Designing an antibody Fv against an EthD domain-containing protein

A glutamate on a helix, surrounded by antibody loops, is the most distinctive residue of this site on an EthD domain-containing protein from Helotiales. The binder is an antibody Fv.

Target sequence: MTGIATIFYPADATFNLAHYRDKHMPLVLSLWKDIGLSHYFITEMDPECGYCMQVILLWDNIDHFREALESPSAETLMADVPNFSDKGPVILFGTQVGSSK

Starting design: VH: EVQLQESGPSLVKPSQTLSLTCSVTGDSISIEWWSWIRKFPGNKLEYMGYIDKDGDTRYHPSLKSRISITRDTSKNQYYLQLNSVTTEDTATYYCASDYMYVWGAGTTVTVSS VL: DIVLTQSPATLSVTPGDSVSLSCRASQSVIFLLHWYQQKSHESPRLLIKYATKLESGIPSRFSGSGSGTDFTLSINSVETEDFGMYFCQQSLSGQGTFGGGTKLEIK

Backbone model:
């Protein structure tokens, strides 16, 4: 069943979109595609929402997202965060239970 | 059901190498990662390191110069070597599955001069 | 390195009391925090995984809460078999780290 991880960065973060879009997220996919990550979608948020940036990660199974966070590759990804954000993310996740198609 | 069993010597002299074997049944060691953990007198636990599905290892920084974790997938076993032991290495040694959900029974190793 | 600080170090209670044990991480471990019980001469026993998920076969008087850096194990109405050591462990990035433990003892 499809797993969804949603990651938000706070609106008051100093955020480097170019690094996030062009370096960080491609690195995430390269490290986690073989663990079950299939797609990501980056959204620049309206600031009144309290967040500046969102990414949605699609997983073949949400348990594989948990496993990815426990893998050594997670250290590499966390070490890259200061290159694009001075604030940490909020992480939400679950199993997709419905879709239009 | 996964089961892990430690084996090896109960007494090792200082400066020697401690060698332990973990025998795993109920699952293959080639698909997850597998760890060694020790419990000191006084109940402090230390995560020593792991070997992953690709054979790559990661070690506690304080042990990095002395520790080796290896495996033999044909025997479904993985191994701990700890070089140059001292009395401070006296502990109960556990092997454990990835995610730390199943532990072996533990084997007590005394380092005594 | 992530440091887990458990408090209190020792908790003396009477059977029937309800208690909470604290585990605080030096940096966020998200939800990758697990609770174990260890009785004398036994292997550690997993109680709670991923902060809140009660393991099969563990009595429902045990529960976990928290996320990020602050986590709690709660025992509702302590029973005599609950006395022993309790450890938290984090599993972020494949590096396990244990707290120093809380000893739950009979008063």
């Amino acid at each position: 069943m499809t797993g969804i991880a949603t990651i938000f960065y706070p609106a008051d973060a100093t955020f480097n979109l170019a690094h996030y879009r062009d370096k960080h997220m491609p690195l995430v996919l390269s490290l986690w595609k073989d663990i079950g990550l299939s797609h990501y979608f980056i959204t620049e948020m309206d600031p009144e929402c309290g967040y500046c940036m969102q990414v949605i990660l699609l997983w073949d199974n949400i348990d594989h997202f948990r496993e990815a966070l426990e893998s050594p590759s997670a250290e590499t990804l966390m070490a890259d965060v200061p290159n694009f954000s001075d604030k940490g993310p909020v992480i939400l996740f679950g199993t997709q239970v419905g879709s239009s198609k | 059901e996964v089961q892990l069993q430690e084996s090896g010597p109960s007494l090792v002299k200082p400066s020697q190498t401690l060698s332990l074997t973990c025998s795993v049944t109920g699952d293959s060691i080639s698909i997850e990662w597998w760890s060694w953990i020790r419990k000191f007198p006084g109940n402090k636990l230390e995560y020593m390191g792991y070997i992953d599905k690709d054979g790559d290892t990661r070690y506690h920084p304080s042990l990095k110069s002395r520790i080796s974790i290896t495996r033999d997938t044909s025997k479904n076993q993985y191994y701990l070597q700890l070089n140059s032991v001292t009395t401070e290495d006296t502990a109960t040694y556990y092997c454990a599955s990835d995610y730390m959900y199943v532990w072996g029974a533990g084997t007590t190793v005394t380092v005594s001069s | 390195d992530i440091v887990l600080t458990q408090s209190p170090a020792t908790l003396s209670v009477t059977p029937g009391d309800s208690v909470s044990l604290s585990c605080r991480a030096s940096q966020s471990v998200i939800f990758l925090l697990h609770w174990y019980q260890q009785k004398s001469h036994e292997s550690p026993r997993l109680l709670i995984k991923y902060a809140t998920k009660l393991e099969s076969g563990i009595p429902s008087r045990f529960s976990g809460s928290g996320s990020g850096t602050d986590f709690t194990l709660s025992i509702n109405s302590v029973e005599t078999e609950d006395f022993g050591m309790y450890f938290c462990q984090q599993s972020l990035s494949g590096q396990g780290t244990f707290g120093g433990g809380t000893k739950l003892e009979i008063k």

Numbering is sequential along each chain. Binder residues are marked heavy or light, and all others belong to the target.

The glutamate is Glu70. Initially it forms hydrogen bonds with light Tyr50 and light Ser91, and its backbone pairs with that of light Gly94. Nearby, the target offers hydrophobic Leu69, Met78, Ile91 and Phe93, along with charged Arg66 and Glu75.

All structures and binding changes here come from computation, not laboratory measurement. Each candidate is made from the running best, at first the starting design, and its substitutions are kept only if it comes out ahead.

1. Isoleucine in place of heavy Tyr99 (CDR-H3), with asparagine in place of light Ser91 (CDR-L3), is predicted to impair binding severely. Both original residues lie against Glu70, the serine also hydrogen bonding to it. The candidate cannot be placed reliably on the target, so disruption around Glu70 is only an inference.

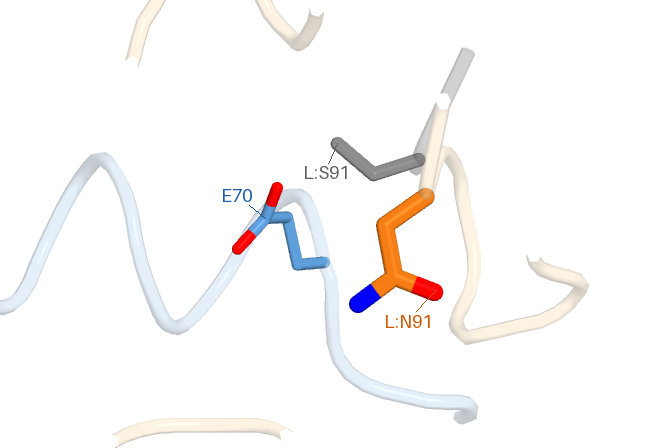
Asparagine in place of light Ser91 beside Glu70, with the old side chain gray, the new one orange and the target blue. These views use one predicted model apiece and draw its polar contacts as dashes; some don't hold up in repeat predictions, and the text doesn't count them.

2. This candidate has leucine in place of light Phe31, phenylalanine in place of light Leu32 and threonine in place of light Ser91. Predicted affinity decreases sharply. The first two positions, in CDR-L1, originally cover Arg66, Leu69, Glu70 and Phe93. Reshaping them may spoil a close fit, but no dependable complex emerges to show this.

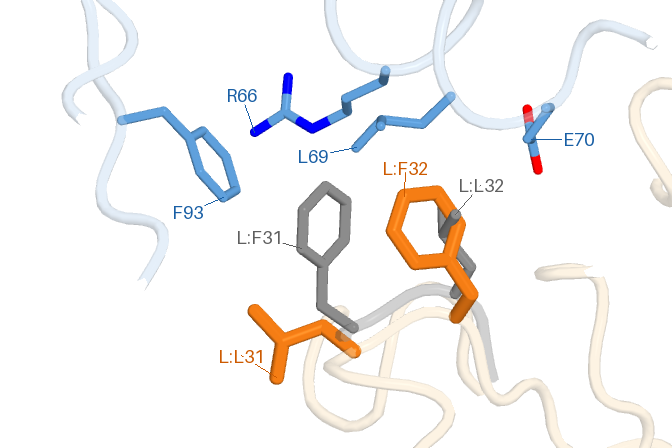
Leucine in place of light Phe31 and phenylalanine in place of light Leu32, overlaid on the earlier pose with Arg66, Leu69, Glu70 and Phe93.

3. Methionine in place of light Ser91 and alanine in place of light Ser93, both in CDR-L3, leave predicted affinity about unchanged. Methionine touches Glu70 without hydrogen bonding. Light Tyr50 also loses its bond to Glu70, while heavy Tyr101 and light His34 gain such bonds, perhaps compensating. Alanine keeps the backbone bond to Leu69, gives up serine's bond to the Glu75 backbone and adds contact with Ala74. Neither substitution is kept.

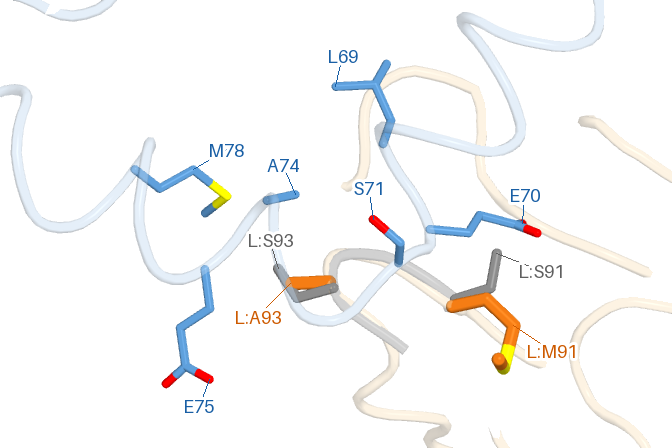
Methionine in place of light Ser91 and alanine in place of light Ser93, near Leu69, Glu70, Ala74 and Glu75.

4. With phenylalanine in place of light Tyr50 (CDR-L2) and tyrosine in place of light Leu92 (CDR-L3), the candidate comes out far behind in the prediction. The first removes the hydroxyl available to Glu70, and the second adds bulk where leucine meets Met78. Either could matter, as the new arrangement is uncertain.

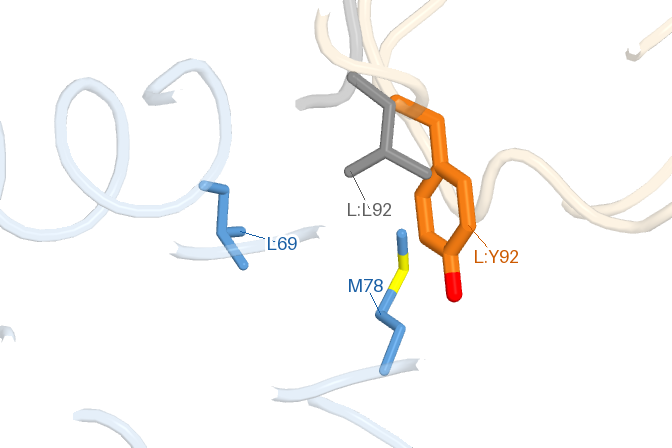
Tyrosine in place of light Leu92, overlaid on the earlier pose with Leu69 and Met78.

5. Tyrosine in place of heavy Arg58 (CDR-H2) and arginine in place of light Ser91 greatly decrease predicted affinity. They replace a salt bridge partner of Glu75 and a hydrogen bond partner of Glu70. Although arginine complements glutamate in charge, the candidate finds no convincing position on the target.

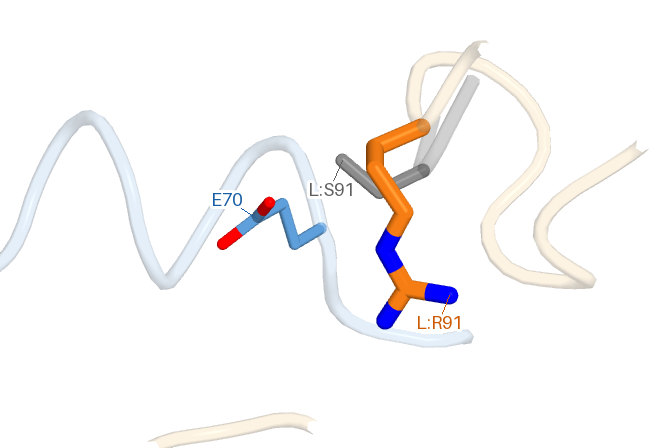
Arginine in place of light Ser91, overlaid on the earlier pose with Glu70.

6. Phenylalanine in place of heavy Tyr99, lysine in place of light Leu92 and glutamine in place of light Ser93 are together predicted to impair binding greatly. The leucine rests against Leu69 and Met78, where a charge is plausibly unwelcome. Without a trustworthy structure, the altered neighbours of Glu70 and Glu75 remain suspects too.

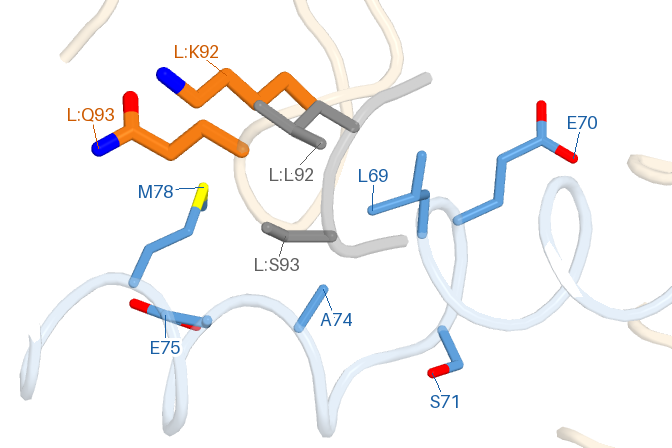
Lysine in place of light Leu92 and glutamine in place of light Ser93, overlaid on the earlier pose with Leu69, Glu75 and Met78.

7. A candidate with phenylalanine in place of heavy Tyr50 (CDR-H2) and leucine in place of light Tyr50 falls far behind in the prediction. The heavy tyrosine only grazes Pro72, whereas the light one lies against Arg66 and bonds to Glu70. The light substitution seems the likelier cause, but it is not isolated and the new contacts are unknown.

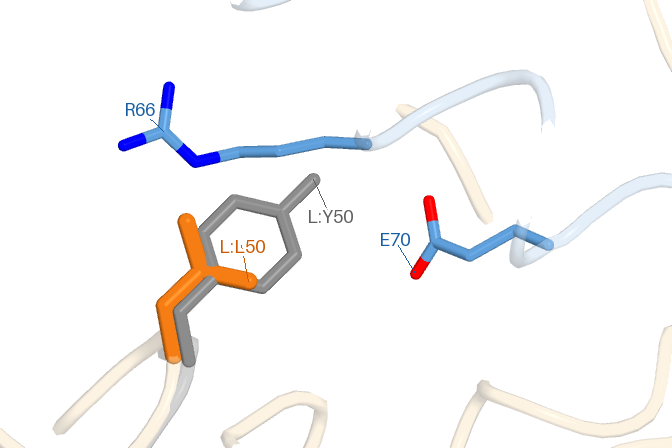
Leucine in place of light Tyr50, overlaid on the earlier pose with Arg66 and Glu70.

8. Aspartate in place of heavy Arg58, on its own, decreases predicted affinity. Arginine forms a salt bridge with Glu75, so reversing the charge probably turns attraction into repulsion, although the modelled complex is too uncertain to confirm it.

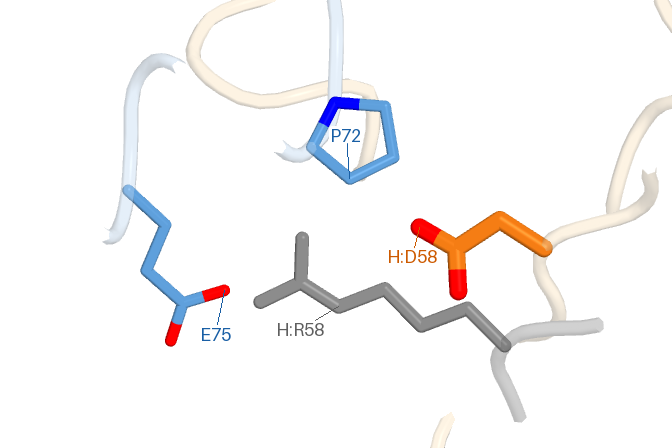
Aspartate in place of heavy Arg58, near Pro72 and Glu75.

9. Alanine in place of light Ser93, with lysine in place of light Gln95 in the same loop, is predicted to improve binding. Glutamine has no lasting target contact, while lysine forms a salt bridge with Glu75. Alanine again keeps the backbone bond to Leu69 and sits against Ala74 and Glu75. The new charge pair is a plausible reason, though untested alone. This becomes the running best.

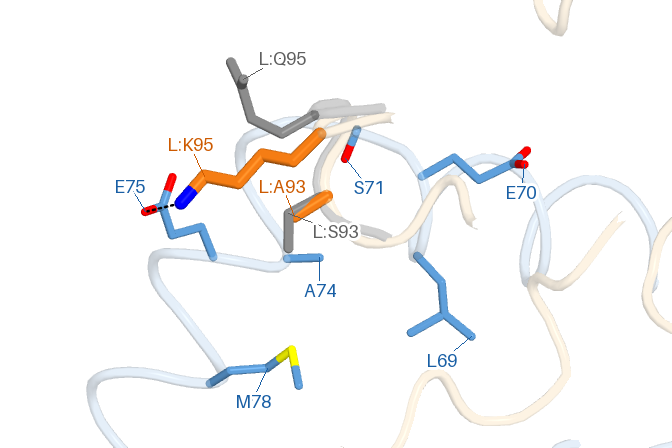
Alanine in place of light Ser93 and lysine in place of light Gln95, near Leu69, Ala74 and Glu75.

10. With lysine in place of heavy Asp98 (CDR-H3), predicted affinity increases. Aspartate makes no consistent contact, lysine merely brushes Glu70, and heavy Tyr99 loses its packing there. Direct contacts thus explain little, and the gain may reflect a better charge match with the acidic helix. The lysine is carried forward.

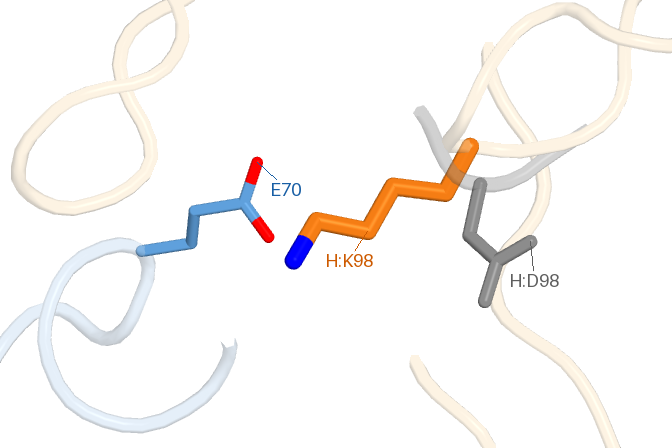
Lysine in place of heavy Asp98, near Glu70.

11. Tyrosine in place of heavy Arg58 and threonine in place of light Ala93 come out behind in the prediction. Threonine preserves alanine's contacts, but tyrosine gives up both Pro72 and the Glu75 salt bridge. Light Phe31 also loses a contact it has with Phe65 in the running best. These losses may account for the result.

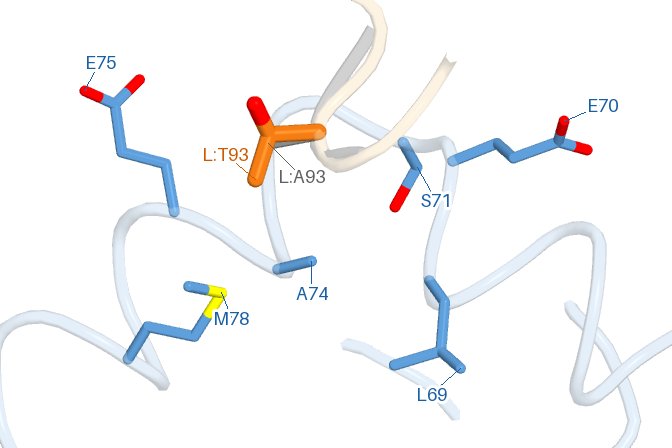
Threonine in place of light Ala93, near Leu69, Ala74 and Glu75.

12. Methionine in place of heavy Tyr99, together with tryptophan in place of light Phe31, is predicted to impair binding. The heavy position has only glancing contact before and after. Tryptophan retains Arg66, Leu69 and Phe93 but loses Phe65, suggesting that the larger ring fits this patch less well.

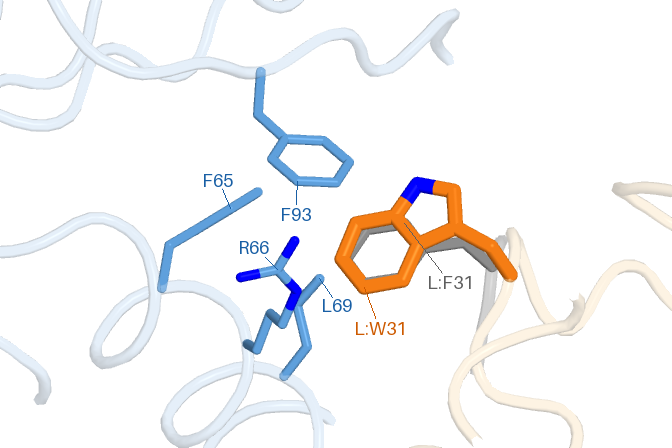
Tryptophan in place of light Phe31, near Phe65, Arg66, Leu69 and Phe93.

13. This candidate carries lysine in place of heavy Arg58, proline in place of light Leu92 and glutamate in place of light Ala93. Predicted affinity decreases steeply. Leucine's contact with Met78 is at stake, proline may distort the loop whose backbone bonds to the target, and glutamate may repel Glu75. No reliable placement is available to distinguish these possibilities.

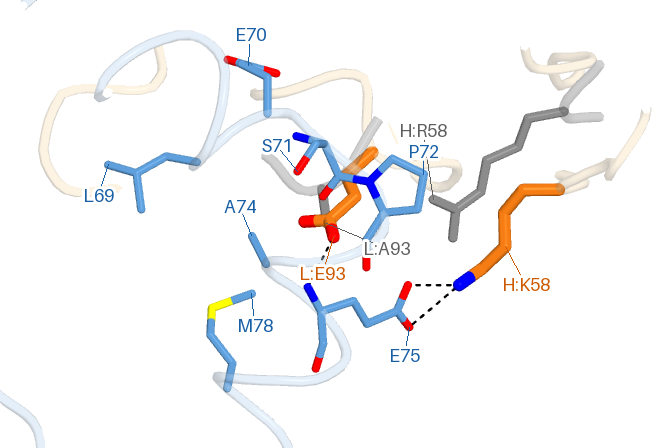
Glutamate in place of light Ala93 and lysine in place of heavy Arg58, near Leu69, Pro72, Ala74 and Glu75.

14. Lysine in place of light Leu32 and tyrosine in place of light His34, both in CDR-L1, come out far behind in the prediction. Leucine lies against Leu69 and Glu70, and histidine just reaches Glu70. The new geometry is unresolved, but burying a charge beside Leu69 or crowding Glu70 could outweigh any electrostatic attraction.

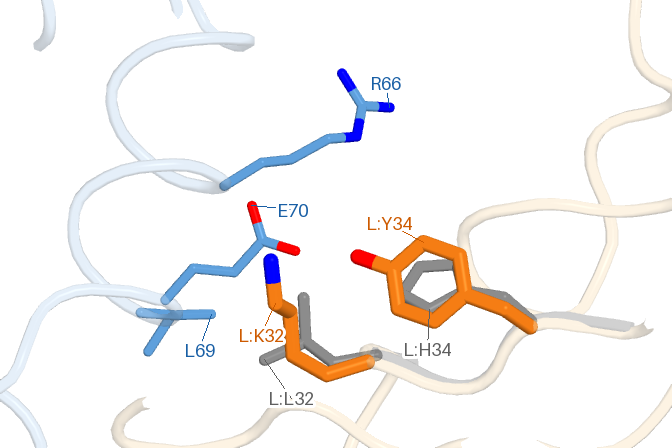
Lysine in place of light Leu32 and tyrosine in place of light His34, overlaid on the earlier pose with Arg66, Leu69 and Glu70.

15. Arginine in place of heavy Tyr99 and serine in place of light Leu54 (CDR-L2) increase predicted affinity. Where tyrosine skims Glu67 and Glu70, arginine forms a salt bridge with Glu67, although light Lys95 loses its bridge to Glu75. Neither leucine nor serine holds a target contact, so arginine is the likelier contributor. Both substitutions enter the running best.

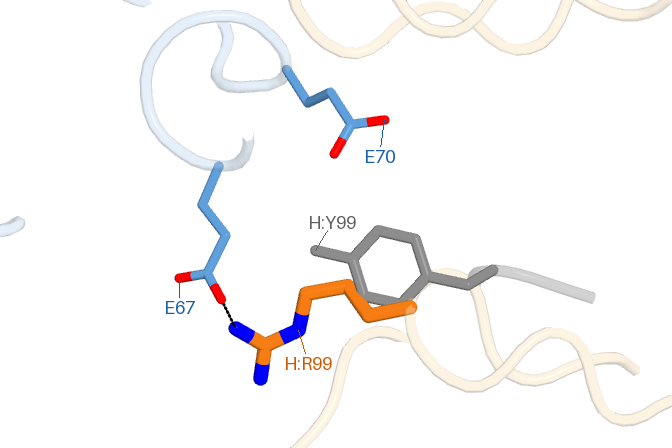
Arginine in place of heavy Tyr99, near Glu67 and Glu70.

16. With tyrosine in place of heavy Arg58, glutamate in place of light Lys53 (CDR-L2) and serine in place of light Gly96 (CDR-L3), the candidate comes out ahead in the prediction. Lysine puts a like charge beside Arg66, whereas glutamate forms a salt bridge with it. Heavy Arg99 gains bridges to Asp63 and Glu70, light Lys95 settles against Glu75, and light Ala93 loses Ala74. The new tyrosine and serine make no stable contact. Better charge pairing plausibly outweighs the loss of heavy Arg58's contacts with Pro72 and Glu75, and all three substitutions are kept.

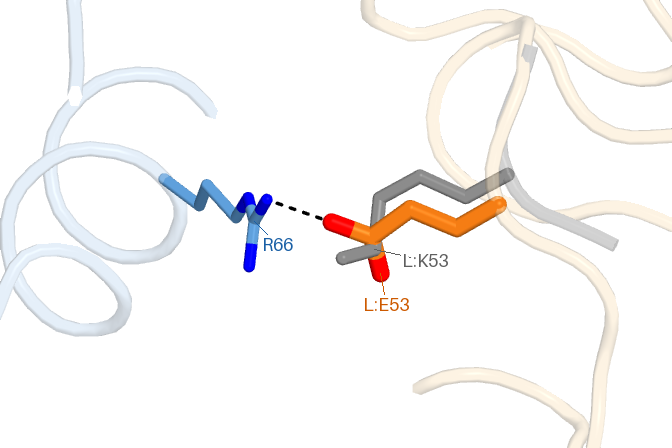
Glutamate in place of light Lys53, near Arg66.

Candidate 16 is the best overall, far ahead of the starting design in the prediction and with a confidently modelled interface. Its new residues are heavy Tyr58, Lys98 and Arg99, and light Glu53, Ser54, Ala93, Lys95 and Ser96.

Final design: VH: EVQLQESGPSLVKPSQTLSLTCSVTGDSISIEWWSWIRKFPGNKLEYMGYIDKDGDTYYHPSLKSRISITRDTSKNQYYLQLNSVTTEDTATYYCASKRMYVWGAGTTVTVSS VL: DIVLTQSPATLSVTPGDSVSLSCRASQSVIFLLHWYQQKSHESPRLLIKYATESESGIPSRFSGSGSGTDFTLSINSVETEDFGMYFCQQSLAGKSTFGGGTKLEIK

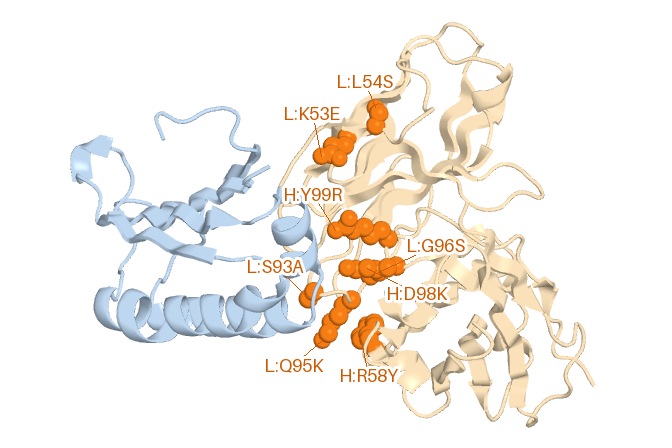
The whole final complex, with the target pale blue, the binder pale orange and the side chains that differ from the start as orange spheres.

Against this target, the predictions favor a closely fitted light chain core. Hydrophobic light Ile30, Phe31, Leu32 and Leu92 cover the target's Phe65, Leu69, Met78, Ile91 and Phe93. Light Tyr50 and light Ser91 offer hydroxyls to Glu70, while small light Ala93 and light Gly94 make backbone bonds to Leu69 and Glu70.

Around that core, they favor complementary charges: heavy Arg99 toward Asp63 and Glu70, light Lys95 toward Glu75, and light Glu53 toward Arg66. Heavy Lys98, near Glu70, is the only predicted gain isolated by a single substitution. Heavy Arg58 can be given up alongside other changes, but aspartate there is disfavored.

The predictions suggest avoiding acidic residues near Glu75, and charges or larger rings at the hydrophobic contacts. They also discourage replacing light Tyr50 or light Ser91, although one candidate with methionine at the latter holds level. These cautions about the core come from combined substitutions, so they apply more firmly to the region than to any single position.